The binder covers a surface of the target made up of a helical stretch and the strands and loops beside it, where several arginines lie among hydrophobic side chains. The target is a metal-binding protein from Pseudomonadota, possibly a single domain of it, and the binder is a nanobody. All structures and effects described here come from computation, and none has been measured.

Target: MSRQWTLLGADGQPFLSDRPGSLGGHRRSHIYGRLDCPVALRLIAKGHDLRRNRVFFLDEVSACAAGYRPCARCLPEAYKRWKADLGDMD

Starting nanobody: QVQLQESGGGLVQAGGSLRLSCAASGSDLSYGITTWYRQAPGKQREWVATMGENGYTIYASSVEGRFTLSRDNAKNTVYLQMNSLKPEDTAVYYCNLLEGMDQYWGQGTQVTVSS

Co-folded model of the target and the binder:
């Protein structure tokens, strides 16, 4: 039986995927990042809110469309681009 | 059903080494976060080390430099190599898997470090 994962789509709604997510996100802060982010892993290990509110995306396009912004620590280049675009939104 | 089985504990003298294993069935460890915790009698459970989905590792400061996590995907097993053991490392060591929002625990393996 092939395995399925629950991910968030571009509309922010859950869907079943036959591929695991490539990025993790935090439902309450709307920040997305790498699955191996050391900050996120420490928070999860110590029982932080991220442990219970972690979500997953196929890719950055989906995360951004769902209204999440990149983590400044583990995705610094994506964060710089996001911040520059935010200034253009006036 | 997801099951985790720890092994490799035992009695060792201070300065010695042990390798703990956490073998999983019913799930693939590479799709979740694997964490070792430990609990000594009369103390609160303590975080030891964590391996993320893609293999990145982080360690508590009390064990960093002495303990090393690794994973063998073919055997669906995570290992904790414990070197330079101290009496204060004496505890029951528990393996935890977080897969999505679901948590799974092993039953624990005893590590005793004599001075």

Residues are numbered sequentially along each chain, without an antibody numbering scheme. The nanobody uses its three variable loops, CDR1, CDR2 and CDR3, together with framework residues Tyr37 and Trp47, which lie against the target's helical stretch. Each mutant is made from the working design, the best so far, and compared with it.

The first mutant carries G100S in CDR3, where the glycine only grazes target Phe56. The predicted effect is negative. The serine finds no lasting partner, and it may restrict a loop that benefits from glycine's backbone freedom. Gly100 stays.

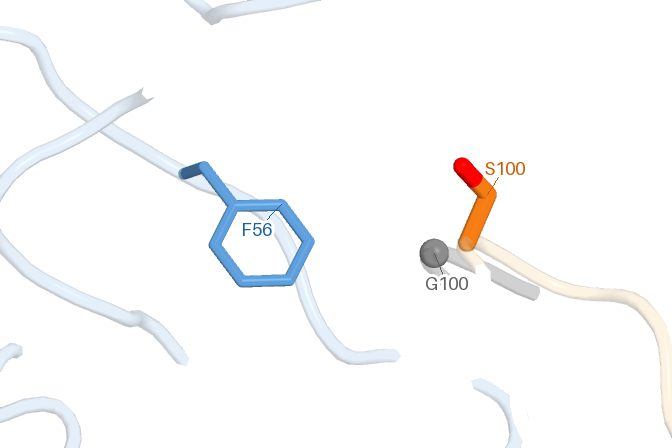
G100S beside target Phe56, with the old side chain in gray, the new one in orange and target residues in blue. Throughout, dashed lines are the polar contacts of just the one model drawn; the text follows the consensus of the predictions, so the two can differ.

The next mutant combines G52L and E53R in CDR2 with G100R in CDR3. In the working design, Gly52 brushes target Leu41, Glu53 forms a salt bridge with target Arg54, and Gly100 lies at the edge of target Phe56. Computed binding goes down sharply, and no reliable binding arrangement emerges. Added bulk and positive charge facing an arginine-rich surface are both plausible causes, but the three substitutions cannot be judged separately. None is kept.

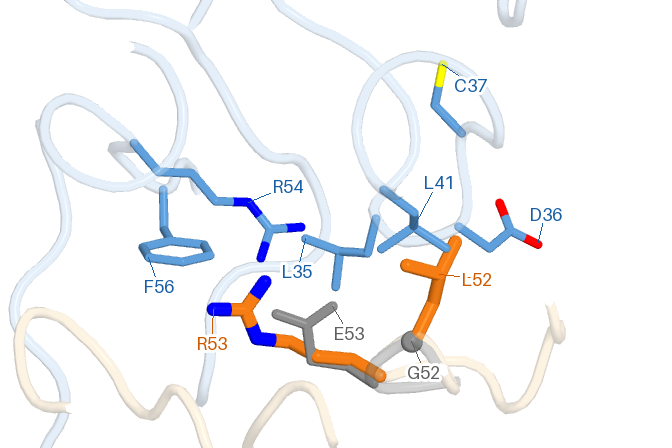
E53R and G52L, laid onto the earlier design's pose, near target Leu35, Asp36, Leu41 and Arg54.

Glu99 in CDR3 lies along target Arg3 and forms a salt bridge with it. The substitution E99D, which shortens the side chain by one methylene group, is predicted to strengthen binding. Aspartate retains the salt bridge, although neither it nor binder Tyr31 now packs against that arginine. A shorter acid may hold the charge pair with less freedom to move. This mutant becomes the working design.

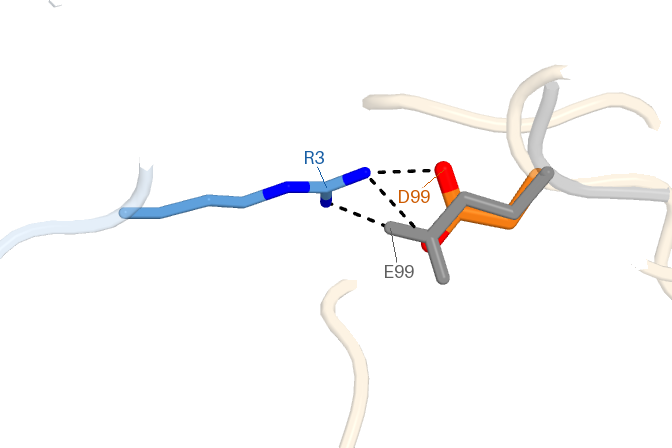
E99D beside target Arg3.

In CDR2, Ile58 rests against target Pro38, Leu41 and Arg42. Trimming it with I58A is expected to reduce affinity greatly, and the complex can no longer be modelled with confidence. A methyl group probably cannot cover the nonpolar patch that the branched isoleucine buries against the helix. Ile58 is retained.

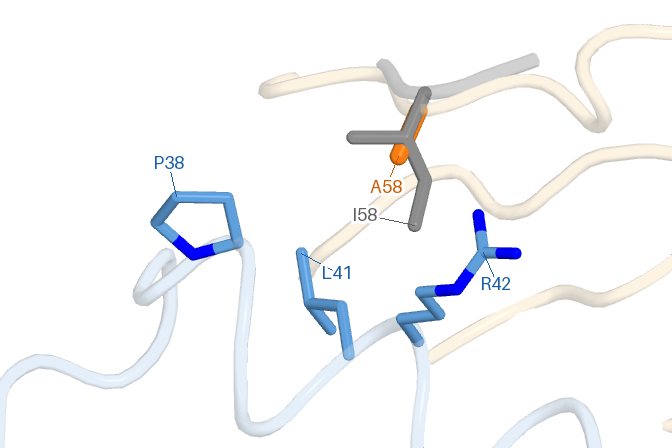
I58A with target Pro38, Leu41 and Arg42.

Y31S removes an aromatic ring from CDR1, one that now packs against target Trp5 and Pro20. By the model, this mutant is far less likely to bind. The serine makes no persistent contact, and binder Asn54 also loses its packing against target Asp36. Tryptophan and proline offer broad faces that suit another ring, and serine is presumably too small and polar to cover them. The tyrosine remains.

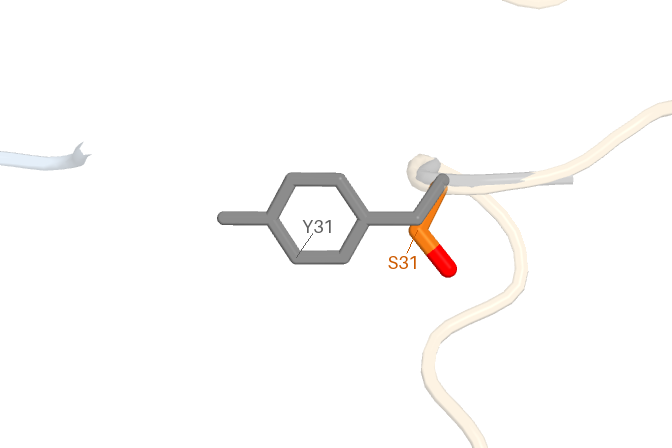
Y31S, with the old binder laid onto the new pose and no target residue close enough to be drawn.

With D99G, the CDR3 aspartate that pairs with target Arg3 gives way to glycine. The predicted effect is strongly negative, leaving the nanobody without a well-defined position on the target. Loss of the charge pair is a likely contributor, and a second glycine next to Gly100 may also loosen the loop. Asp99 stays.

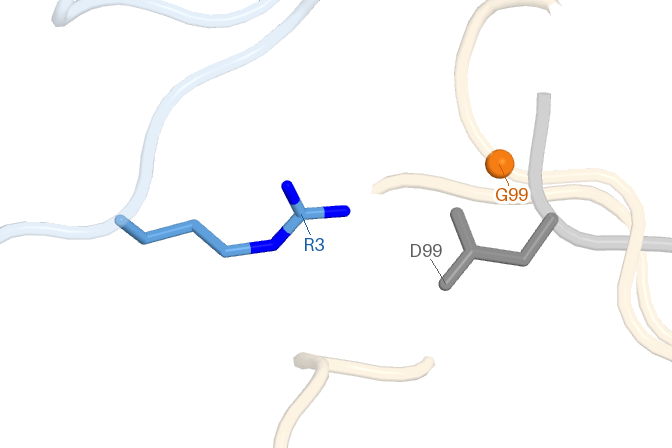
D99G beside target Arg3.

S27Y, Y31F and I33N together alter CDR1. Ser27 has no regular partner, Tyr31 lies on target Trp5 and Pro20, and Ile33 packs against target Leu41 and Ile44. The combination is predicted to weaken binding severely and yields no trustworthy model of the complex. A polar amide is a poor match for two aliphatic side chains, which makes I33N a suspect, though the other substitutions may share the blame. All three are discarded.

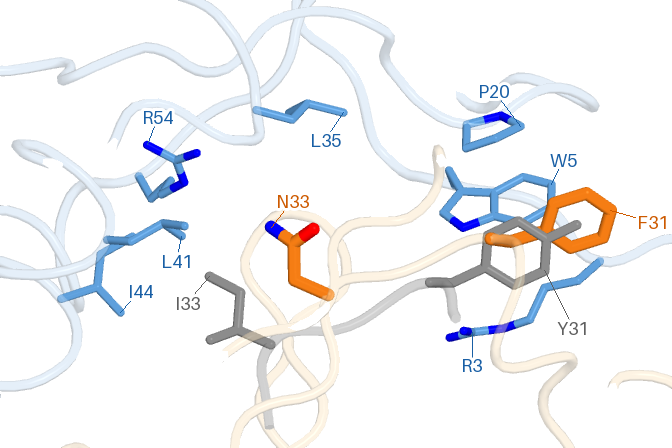
Y31F and I33N among target residues including Trp5, Pro20, Leu41 and Ile44.

D99N exchanges the acid that forms the salt bridge to target Arg3 for an amide of nearly the same shape. Computed binding falls steeply, and the nanobody's placement becomes uncertain. Since size hardly changes, the result suggests that the negative charge itself matters here. The working design keeps its aspartate.

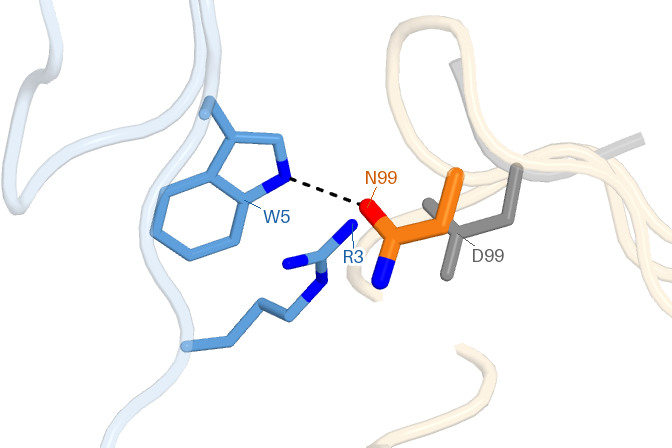
D99N near target Arg3 and Trp5.

Another mutant joins S27M and I33V in CDR1 with L98Y in CDR3. Ser27 makes no stable contact, Ile33 sits against target Leu41 and Ile44, and Leu98 packs against target Arg51. The expected loss of affinity is large, and the model settles on no convincing complex. Valine may underfill the hydrophobic patch, or tyrosine may crowd the arginine, but no single cause can be assigned. The working design is unchanged.

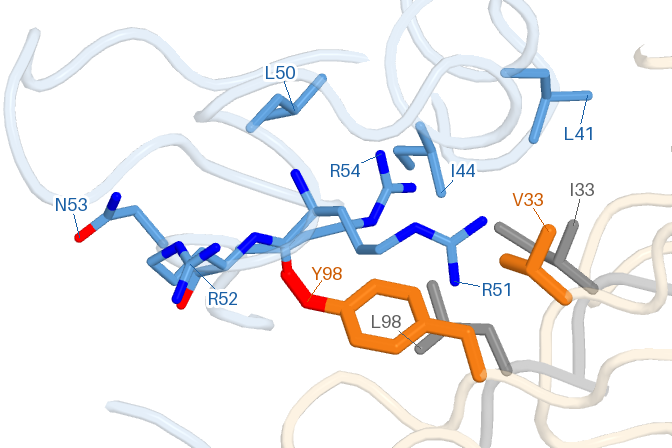
L98Y and I33V with target residues including Leu41, Ile44 and Arg51.

G52R places a long, charged side chain in CDR2 where glycine makes only glancing contact with target Leu41. The mutant is much less likely to bind, by the model, and has no dependable docked structure. As with the earlier mutant containing leucine here, the simplest reading is that there is little room for a large side chain. Gly52 is kept.

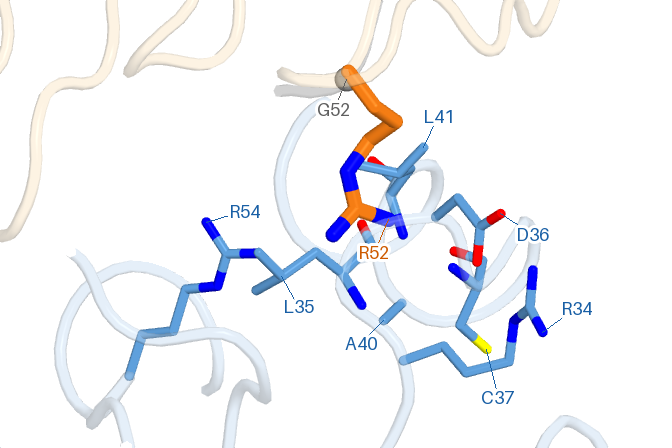
G52R, laid onto the earlier design's pose, near target Leu35, Asp36, Leu41 and Arg54.

The neighbouring Glu53 forms the salt bridge with target Arg54. For E53T, the predicted effect is negative and large, with no credible arrangement of the two proteins. Threonine is neutral, shorter and branched close to the backbone, and this mutant alone cannot show which difference matters. The substitution is set aside.

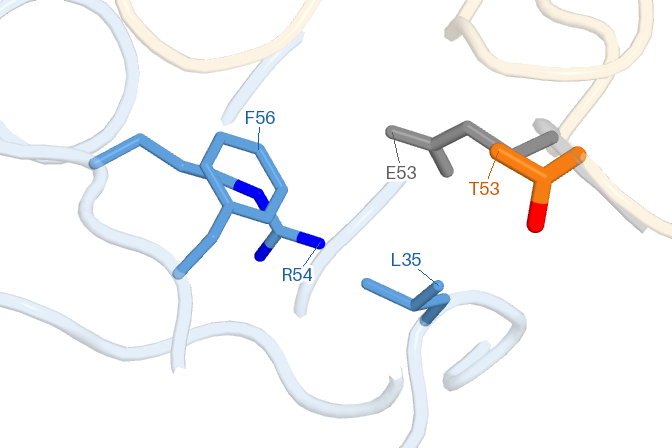
E53T with target Leu35, Arg54 and Phe56.

E53Q replaces the same salt-bridging glutamate with its amide. This substitution is expected to enhance affinity. Position 53 now makes a hydrogen bond involving backbone with target Asp36, while the salt bridge disappears, as does the contact of binder Ile58 with target Pro38. The charge is therefore dispensable in the model, and threonine's shape is the likelier reason for its poor showing. Glutamine keeps glutamate's length and may sit more comfortably near the acidic Asp36. It joins Asp99 in the working design.

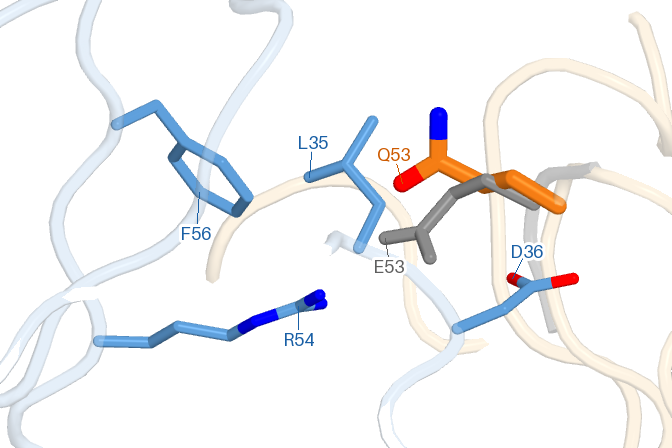
E53Q with target Leu35, Asp36, Arg54 and Phe56.

Binder Asn54, also in CDR2, packs against target Asp36 and shares a backbone hydrogen bond with it. With N54Y, computed binding goes down. The ring lies against target Leu35 and Asp36, but the hydrogen bond is gone. Elsewhere, binder Ile33 loses contact with target Ile44, and binder Gln103 loses its hydrogen bond to target Arg51. In this setting the larger residue may shift the nanobody at the expense of distant contacts. Asn54 stays for now.

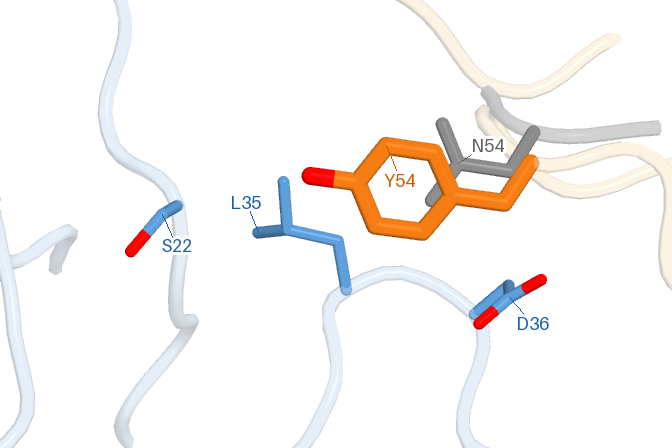
N54Y beside target Ser22, Leu35 and Asp36.

G100W puts the largest side chain at the CDR3 glycine that skims target Phe56. It is predicted to weaken binding. The tryptophan does pack against target Trp5, Pro20, Gly21 and Phe56, but binder Tyr31 loses its contact with Pro20. The new ring may compete for surface that is already covered. Because serine also lowers computed binding, a preference for glycine's backbone geometry is plausible as well, and Gly100 is retained.

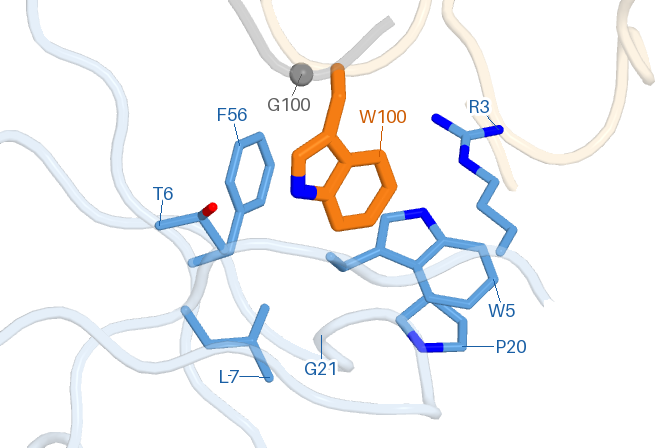
G100W among target residues including Trp5, Pro20, Gly21 and Phe56.

D99S puts a small hydroxyl side chain in place of the aspartate paired with target Arg3. The mutant is less likely to bind, by the model. Serine makes only marginal contact with the arginine, again pointing to the value of the salt bridge. The penalty is milder than for glycine or asparagine, which the contacts do not explain, although those mutants lacked Gln53. Asp99 is kept.

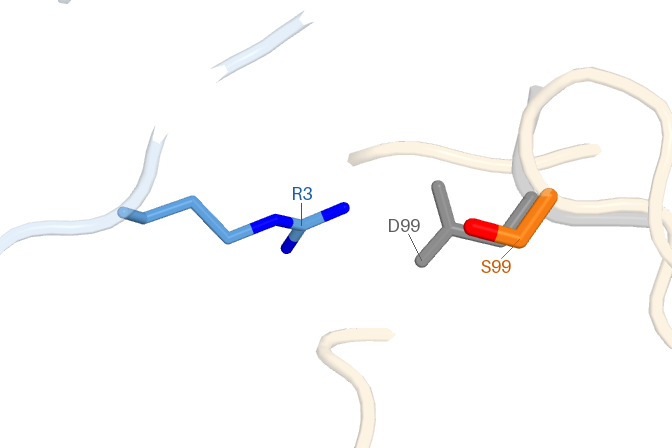
D99S beside target Arg3.

N54Y in CDR2 is now combined with M101N and Q103E in CDR3. Asn54 has its packing and backbone hydrogen bond with target Asp36, Met101 lightly touches target Arg51, Arg52 and Arg54, and Gln103 lies against target Arg51 and hydrogen-bonds to it. The predicted effect is positive. Tyr54 packs against target Leu35 and Asp36, this time preserving the backbone hydrogen bond. Asn101 hydrogen-bonds to the backbone of target Arg54, and Glu103 keeps the packing against target Arg51 while forming a salt bridge with it. Since N54Y alone is unfavorable, the CDR3 substitutions probably supply the gain or help accommodate the tyrosine, but neither is tested by itself. All three are carried forward.

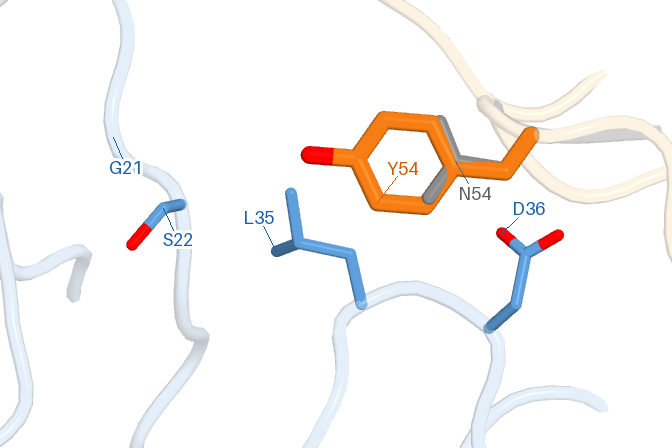
N54Y in the triple mutant, with target Gly21, Ser22, Leu35 and Asp36.

This mutant is the best design overall. It differs from the start by E53Q, N54Y, E99D, M101N and Q103E, its interface is modelled with confidence, and its predicted binding is far stronger.

Final nanobody: QVQLQESGGGLVQAGGSLRLSCAASGSDLSYGITTWYRQAPGKQREWVATMGQYGYTIYASSVEGRFTLSRDNAKNTVYLQMNSLKPEDTAVYYCNLLDGNDEYWGQGTQVTVSS

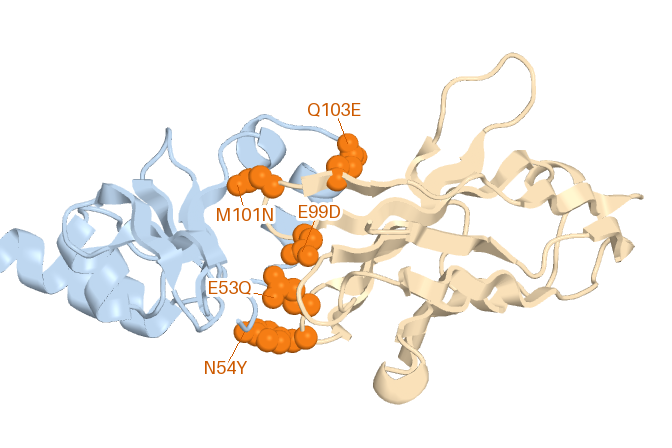
The whole final complex, with the target in pale blue, the binder in pale orange and side chains that differ from the start as orange spheres.

For this target, the predictions favor a hydrophobic core with well-placed polar partners around it. Binder Ile33 and Ile58 cover the helical patch around target Leu41, supported by Tyr37, Trp47 and Thr50, while the ring of binder Tyr31 covers target Trp5 and Pro20. An acid at binder position 99, preferably aspartate, should face target Arg3. The best design also sets Leu98 and Glu103 against target Arg51 and Asn101 against the backbone of target Arg54, although their individual contributions are unresolved. In CDR2, the model prefers a neutral glutamine at position 53, and binder residues 53 to 56 engage target Asp36 through backbone hydrogen bonds, with Tyr54 favored only alongside the CDR3 substitutions.

The predictions argue against shrinking binder positions 31 or 58, neutralizing position 99, placing threonine at 53, or replacing the glycines at 52 and 100. Added contacts are no guarantee of better computed binding when they come at the cost of existing ones.